# Reading a nanobody interface on a DUF2726 domain-containing protein

The target is a DUF2726 domain-containing protein from *Aggregatibacter actinomycetemcomitans*; the sequence shown may be one domain of it. The binder is a nanobody, a single antibody domain that reaches its target mainly through three loops, CDR1, CDR2 and CDR3. All structures and binding outcomes here are computed predictions; none has been measured.

Target sequence: MNKSEFNIFKSLTDLLNDEKYKGKNFRLFSQVGLGGIINTKTPYKSASQNEKNAFLAINSLRADFIILDCLGYPVVLIEYNGYGHNIENPAYRDIRKQYACQQVNLPLVIFYFKDDKNAAIEENNRKLEEVSRILLSHTVRK

Starting nanobody: DVQLQASGGGSVQAGGSLRLSCVASQNNVTFYLMGWYRQVPGSQRERVALINFVETSYAGSVEGRFTISRDNAKNSIYLQMNNLKPEDSAVYYCRANRGRTYWGQGTQVTVSS

Predicted structure:
């Protein structure tokens, strides 16, 4: 885990310790293969072709971080992108992952690298606020 | 509803020091980003210092002279301002982020030559 990824990990850990998540038991994992964690909403054999294609695409992917709810369901996928903003706009890997996440209704939050330290701190803040909104809106399904 | 209360402004001679404080109204919330900004009449509000969970950043004009710190238990931040210059004269505003941006009412700093 590089320094930027460690800073994000520590920030997410501190975020999850906020009293507003008391009793929610969100759990943070790093460097996780997605195939064993994320499923389609429908059992694979009865899923639509779009859902099957999304599952196969996600099964080959890894995440820098994932937050799970108290029942072990994924709540949000978190990525660090170490490339500059020009690469962000046309990045092939980001587009594929975004599409797969959309197909299974999994929020994806990407932290982008910034050369300027002030811009990096602002980027971190914007993305932590996005993660916080996702966690607060999450409902545990039984 | 979060309110930020800034204090510690005042008048000081060049070369002097001041310590600004900003206290959030709620103790049991976490702010992901806090900071200090300043503004002189007729200009845009400019960043002075930011602090998050792991890092600090400073405007170049204050680096080495100003130090931001936070006390998460009190939901407070501080700005230690050393070796003050007349160009540091401004209204200083604290900022905190938690889902949205909150601003304090401001505290005047006046540095005479």

Residues are numbered sequentially along each chain as shown, not by an antibody scheme.

The starting design is the first template. It is modelled against two stretches of the target: one from Asn7 to Lys20, the other from Lys117 to Glu129. In CDR1, binder Tyr32 rests on target Leu15 and Leu128, and binder Leu33 on target Ile121 and Asn125. In CDR2, binder Leu50 covers target Ile121 and Glu122, while binder Phe53 lies against target Ser11 and Asp14. In CDR3, binder Arg95 forms a salt bridge with target Glu122, and binder Arg98 forms one with target Asp18. Binder Thr30, in CDR1, has no steady partner.

## Design 1: threonine 30 to arginine, threonine 56 to serine

With these CDR1 and CDR2 substitutions, the design ranks worse than the template, which stays in place. Yet the new contacts look favorable. Thr30 had no lasting contact, whereas Arg30 forms a salt bridge with target Asp14. Thr56 only grazed target Lys117 and Ile121; Ser56 makes a hydrogen bond to Lys117 through its own backbone. The binder also shifts on the target, and Tyr32 loses target Leu128 while Asn97 loses target Asn125. Those losses may offset the gains, but the contacts do not settle the matter.

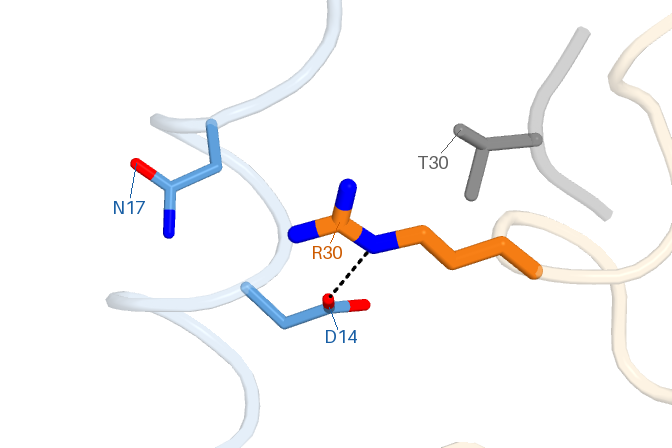
Threonine 30 to arginine, with the old binder laid onto the new pose: old side chain gray, new one orange, and target Asp14 and Asn17 blue. Here and below, any dashes link polar atoms that lie close in one sampled model; only those that persist from model to model count as bonds in the text.

## Design 2: threonine 30 to tyrosine, leucine 33 to serine

Predicted binding is far weaker with this CDR1 pair, and the template is kept. The model finds no dependable placement for the variant, so its new contacts cannot be read. In the template, Thr30 has little to lose, but Leu33 sits on target Ile121 and Asn125. Serine is smaller and more polar, so it probably covers Ile121 less well. Tyrosine 30 may also contribute, since the two changes are not separated.

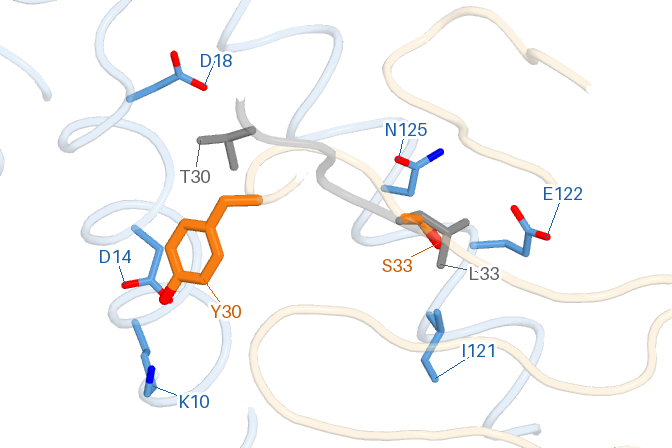
Threonine 30 to tyrosine and leucine 33 to serine, laid onto the earlier design's pose, with target Lys10, Asp14, Asp18, Ile121, Glu122 and Asn125.

## Design 3: valine 29 to asparagine, leucine 50 to arginine

This pair, one substitution in CDR1 and one in CDR2, is predicted to be severely damaging, and the template does not change. Again the variant has no reliable modelled position. Val29 only brushes target Asp18 in the template, while Leu50 covers target Ile121 and Glu122. A long, charged arginine may suit the greasy surface of Ile121 poorly, even with acidic Glu122 nearby. That is an inference from the old contacts alone.

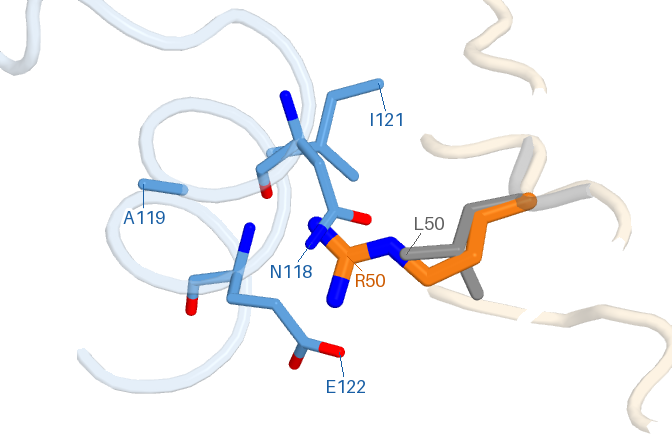
Leucine 50 to arginine, laid onto the earlier design's pose, with target Asn118, Ala119, Ile121 and Glu122.

## Design 4: tyrosine 32 to histidine, leucine 50 to arginine

The modelled interface deteriorates sharply, and the template carries on unchanged. No trustworthy arrangement emerges for either new side chain. Tyr32, in CDR1, had rested on target Leu15 and Leu128, and histidine offers a smaller, more polar ring for those two leucines. Arginine 50 is present here as it was in Design 3, so it may account for much of the drop, but neither design tests it alone.

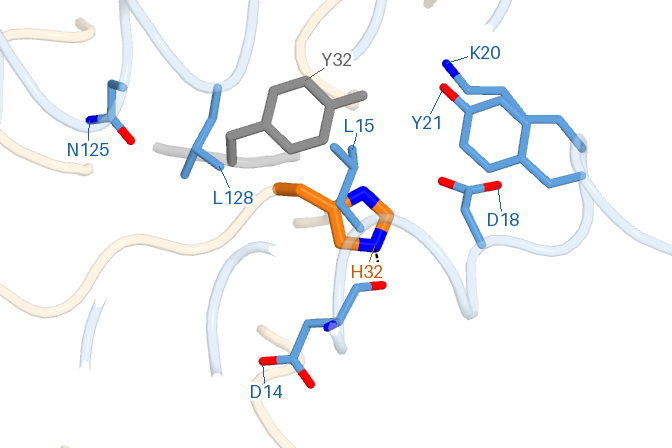
Tyrosine 32 to histidine, with target Asp14, Leu15, Asp18, Lys20, Tyr21, Asn125 and Leu128.

## Design 5: threonine 30 to arginine, serine 57 to glycine

Here predicted binding is stronger, and this design becomes the template. Arg30 now lies against target Asn17 and Asp18, where Thr30 had no steady contact. In CDR2, Ser57 had rested on target Lys117 and Asn118; Gly57, with no side chain to speak of, touches them only lightly. Its neighbor Tyr58 gains a backbone hydrogen bond to target Asn118. Arginine's positive charge plausibly suits the acidic Asp18, but Design 1 carried the same arginine and fell, so the benefit belongs to the pair.

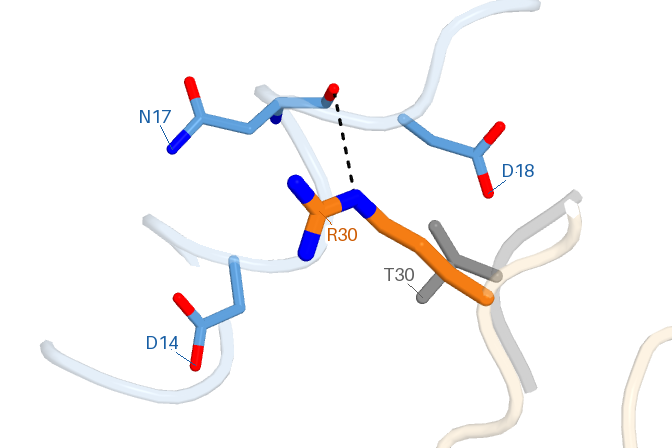
Threonine 30 to arginine, with target Asp14, Asn17 and Asp18.

## Design 6: leucine 50 to glutamine, phenylalanine 53 to valine

With both CDR2 substitutions in place, the design ranks better and becomes the new template. Leu50 had packed against target Asn118, Ile121 and Glu122. Gln50 still rests on Ile121 and adds hydrogen bonds to Asn118, including its backbone, and to Glu122. Val53 keeps the contact with target Asp14 and adds Ser11. Elsewhere, Arg30 trades its contacts with target Asn17 and Asp18 for a salt bridge with Asp14. The polar glutamine probably gains from its polar neighbors, though valine 53 may share the credit.

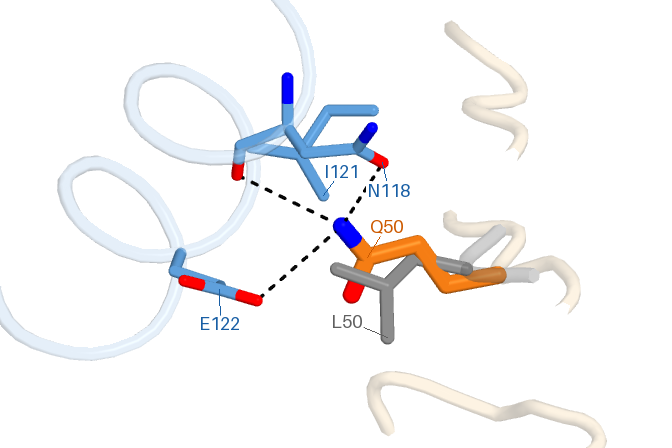
Leucine 50 to glutamine, with target Asn118, Ile121 and Glu122.

## Design 7: arginine 30 to threonine, asparagine 97 to threonine

Predicted binding is much reduced, so the template holds. Thr30 merely grazes target Asp14 and Asp18, and the salt bridge that Arg30 made with Asp14 is gone. In CDR3, Thr97 keeps the hydrogen bond to target Asn125 and adds one to Glu129, so its listed contacts reveal no fault. Losing the positive charge opposite Asp14 is the likelier cost, although the pair leaves this unproven.

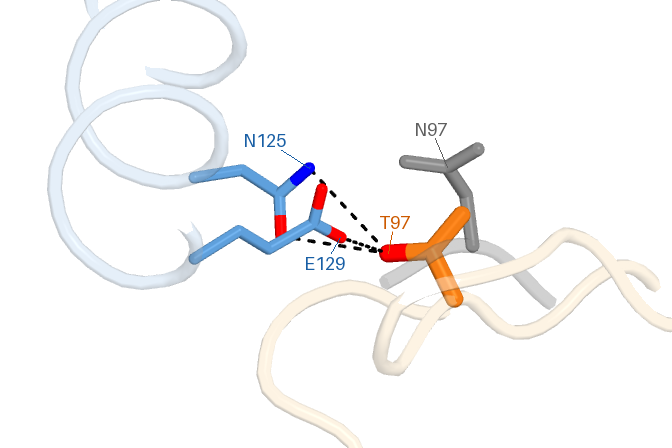
Asparagine 97 to threonine, with target Asn125 and Glu129.

## Design 8: arginine 30 to asparagine, glutamine 50 to phenylalanine

This combination ranks far worse, and the template remains. The model cannot place the variant with any assurance. What is at stake is clear from the template: Arg30 has its salt bridge with target Asp14, and Gln50 has hydrogen bonds to target Asn118 and Glu122 as well as contact with Ile121. Asparagine is neutral and cannot replace the lost charge pairing, which may explain part of the fall. The share due to phenylalanine 50 is unknown.

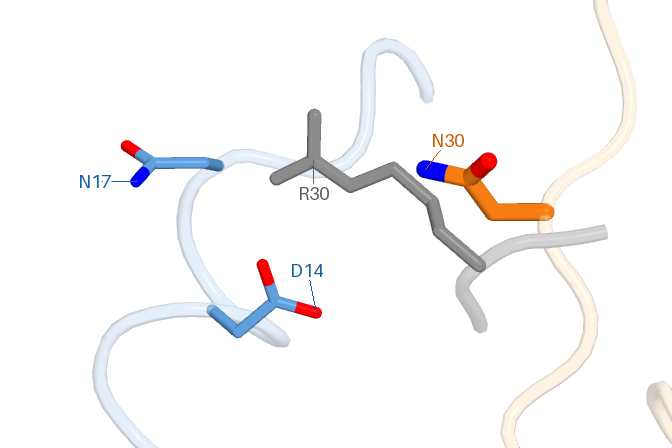
Arginine 30 to asparagine, laid onto the earlier design's pose, with target Asp14 and Asn17.

## Design 9: tyrosine 32 to asparagine, glutamine 50 to leucine

The modelled interface improves, and this design is the template from here on. Tyr32 had no steady contact in the previous template. Asn32 forms hydrogen bonds with target Asn125 and Glu129 and also rests on Asn125 and Leu128. Leu50 gives up glutamine's hydrogen bonds but packs on target Asn118, Ile121 and Glu122. Arg30 adds a hydrogen bond to the backbone of target Asp14, while Phe31 loses its contacts with Asp14 and Asp18. A small polar side chain at 32 seems to fit its polar neighbors, but the two substitutions are not separated.

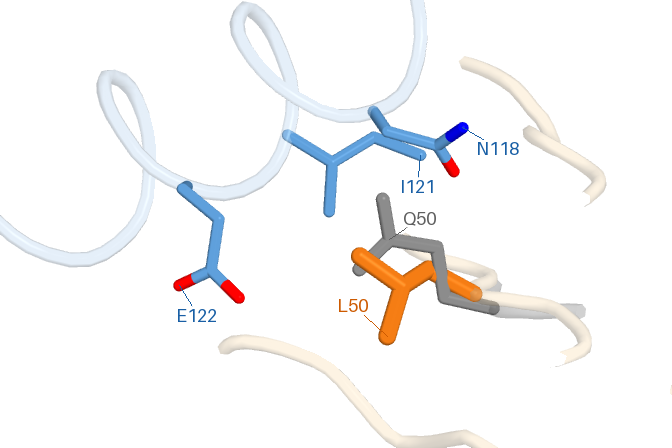
Glutamine 50 to leucine, with target Asn118, Ile121 and Glu122.

## Design 10: asparagine 32 to aspartate, arginine 95 to lysine

These changes in CDR1 and CDR3 are predicted to be damaging, and the template stays. Asp32 loses the contacts Asn32 made with target Asn125, Leu128 and Glu129, and now sits near target Asp14, which carries the same negative charge. Lys95 keeps a positive charge but has no steady contact, so the salt bridge of Arg95 with target Glu122 is lost; binder Arg47 picks up that partner instead. Repulsion between like charges at position 32 is a reasonable suspect, alongside the loss at 95.

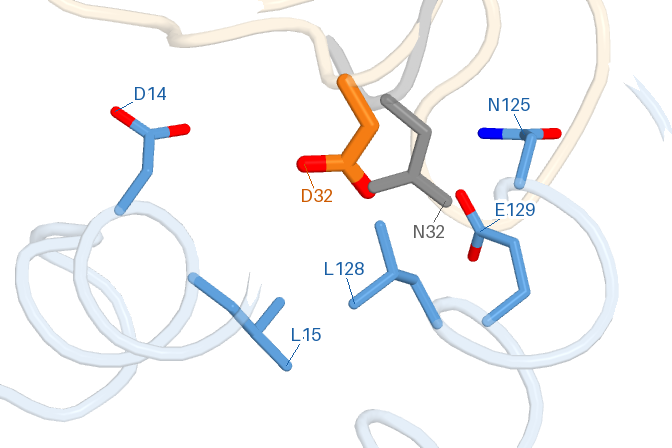
Asparagine 32 to aspartate, with target Asp14, Leu15, Asn125, Leu128 and Glu129.

## Design 11: valine 54 to proline, tyrosine 58 to arginine

The design falls far below the template, which is retained. No convincing pose is available to show the new contacts of these CDR2 residues. Val54 had rested on target Asn7, and Tyr58 had made its hydrogen bond to target Asn118 through the backbone. Proline's rigid ring may disturb the loop, but arginine 58 could be equally at fault.

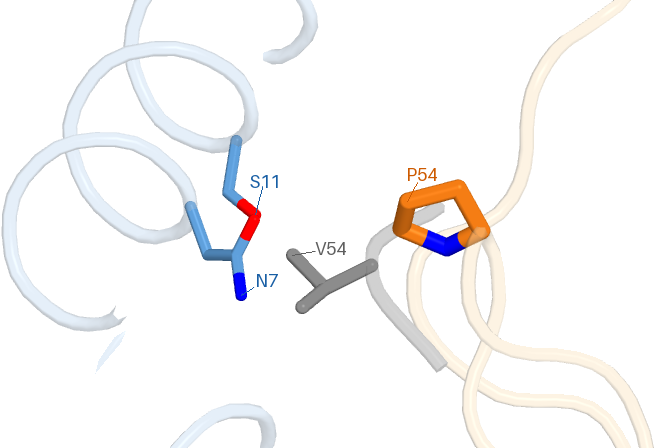
Valine 54 to proline, with target Asn7 and Ser11.

## Design 12: valine 53 to threonine, tyrosine 58 to glutamine

Predicted binding is weaker, and the template is not replaced. Thr53 still rests on target Asp14 and adds a hydrogen bond to it. Gln58 keeps the backbone hydrogen bond to target Asn118. Neither site shows a local loss, but Arg30 no longer forms its salt bridge with Asp14. That lost charge pairing may outweigh the new hydrogen bond.

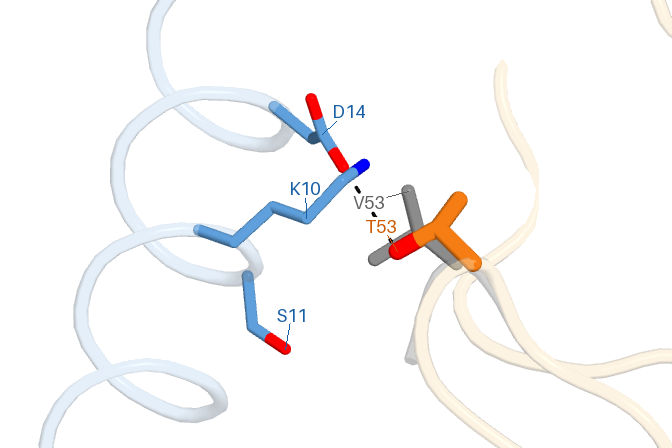
Valine 53 to threonine, with target Lys10, Ser11 and Asp14.

## Design 13: glutamate 55 to valine, arginine 98 to lysine

This design ranks worse than the template, which is kept. In CDR2, Val55 holds on to target Ile121 and adds Lys117. In CDR3, Lys98 preserves the salt bridge with target Asp18. The visible losses lie at Arg30, which drops its hydrogen bond to the backbone of target Asp14 and its contacts with Leu15 and Asp18. Those losses may matter, but the contacts do not show which substitution causes them.

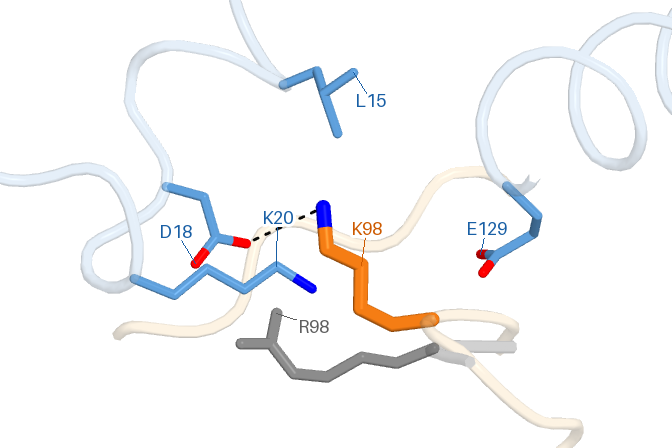
Arginine 98 to lysine, with target Leu15, Asp18, Lys20 and Glu129.

## Design 14: leucine 33 to tyrosine, leucine 50 to histidine

The pair is predicted to be highly damaging, leaving the template as it was. Tyr33 reaches the same target residues as Leu33, Ile121 and Asn125. His50 keeps only Ile121, losing Asn118 and Glu122. The binder also shifts, Arg30 loses target Leu15 and Asp18, and Asn32 loses its hydrogen bond to target Asn125. The bulkier tyrosine may push the binder out of place, though histidine 50 could do so too.

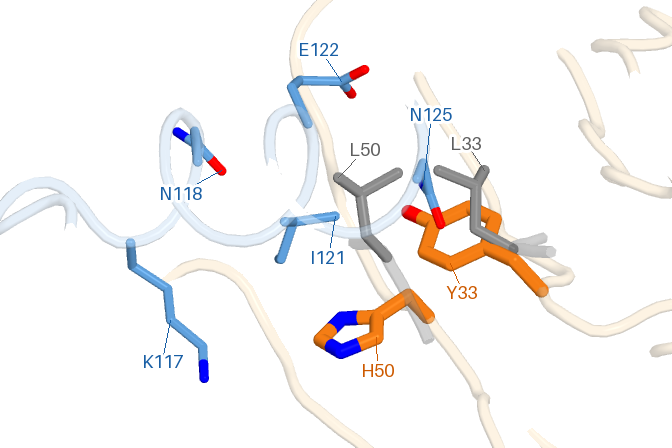
Leucine 33 to tyrosine and leucine 50 to histidine, with target Lys117, Asn118, Ile121, Glu122 and Asn125.

## Design 15: arginine 30 to tyrosine, arginine 95 to tyrosine

Predicted binding drops by a large margin, and the template stands. Tyr30 moves to target Lys10, abandoning the salt bridge and other contacts of Arg30 around Asp14. Tyr95 only skims target Asn125, so the salt bridge with Glu122 disappears. The pose shifts, and Asn32 leaves Asn125 and Leu128 for target Asn7, Lys10 and Ser11. Removing two positive charges that faced acidic residues is the likely cause.

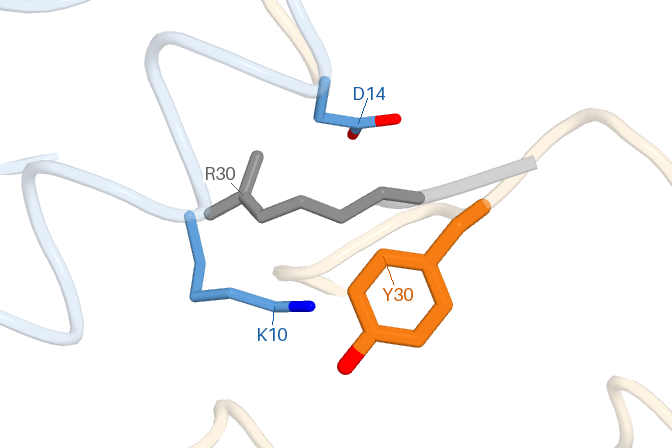
Arginine 30 to tyrosine, with the old binder laid onto the new pose and target Lys10 and Asp14 shown.

## The best design

Design 9 is the best overall, and it is predicted to bind far better than the starting nanobody. It differs from the start by arginine 30, asparagine 32, valine 53 and glycine 57; position 50 has returned to leucine.

Best sequence: DVQLQASGGGSVQAGGSLRLSCVASQNNVRFNLMGWYRQVPGSQRERVALINVVETGYAGSVEGRFTISRDNAKNSIYLQMNNLKPEDSAVYYCRANRGRTYWGQGTQVTVSS

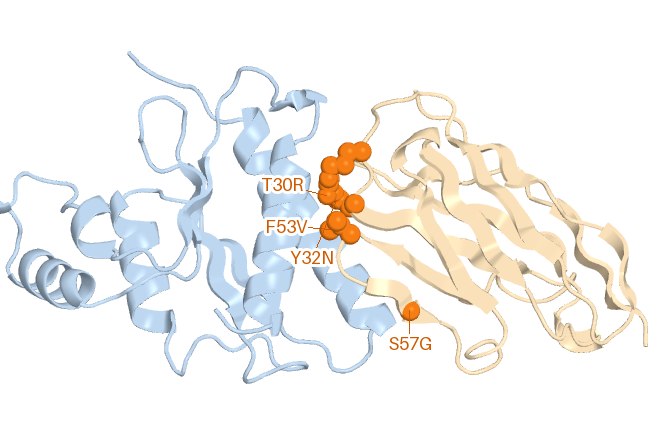
The whole final complex, with the target pale blue, the binder pale orange, and the side chains that differ from the start as orange spheres.

## What this target wants from a binder

The predictions favor a binder that places positive charge opposite the target's acidic residues. Arginine at 30 serves Asp14 best in the final model: every design that removes it ranks far worse, though always with a second change. It is not sufficient alone, as Design 1 shows. Arginine at 95 pairs with Glu122, and both replacements, lysine and tyrosine, appear in weaker designs. Arginine at 98 pairs with Asp18; lysine keeps that bond, yet its design also ranks worse.

Position 32 favors a small, neutral, polar side chain: asparagine reaches Asn125, Leu128 and Glu129, whereas aspartate brings a negative charge near Asp14. Position 33 favors leucine against Ile121 and Asn125, with serine and tyrosine both found in much weaker designs.

At position 50, leucine and glutamine each appear in improved designs, and both rest on Ile121. Arginine, phenylalanine and histidine appear only in far weaker ones. Valine suits position 53 beside Asp14, while threonine there is less favored. Glycine at 57 is accepted, and position 58 contributes through its backbone, which glutamine preserves.

The choices to avoid are losing the positive charge at 30 or 95, adding negative charge at 32, and placing arginine at 50. Proline at 54 is also a doubtful choice. Because every design changes two residues at once, these are leanings to test one substitution at a time, not settled rules.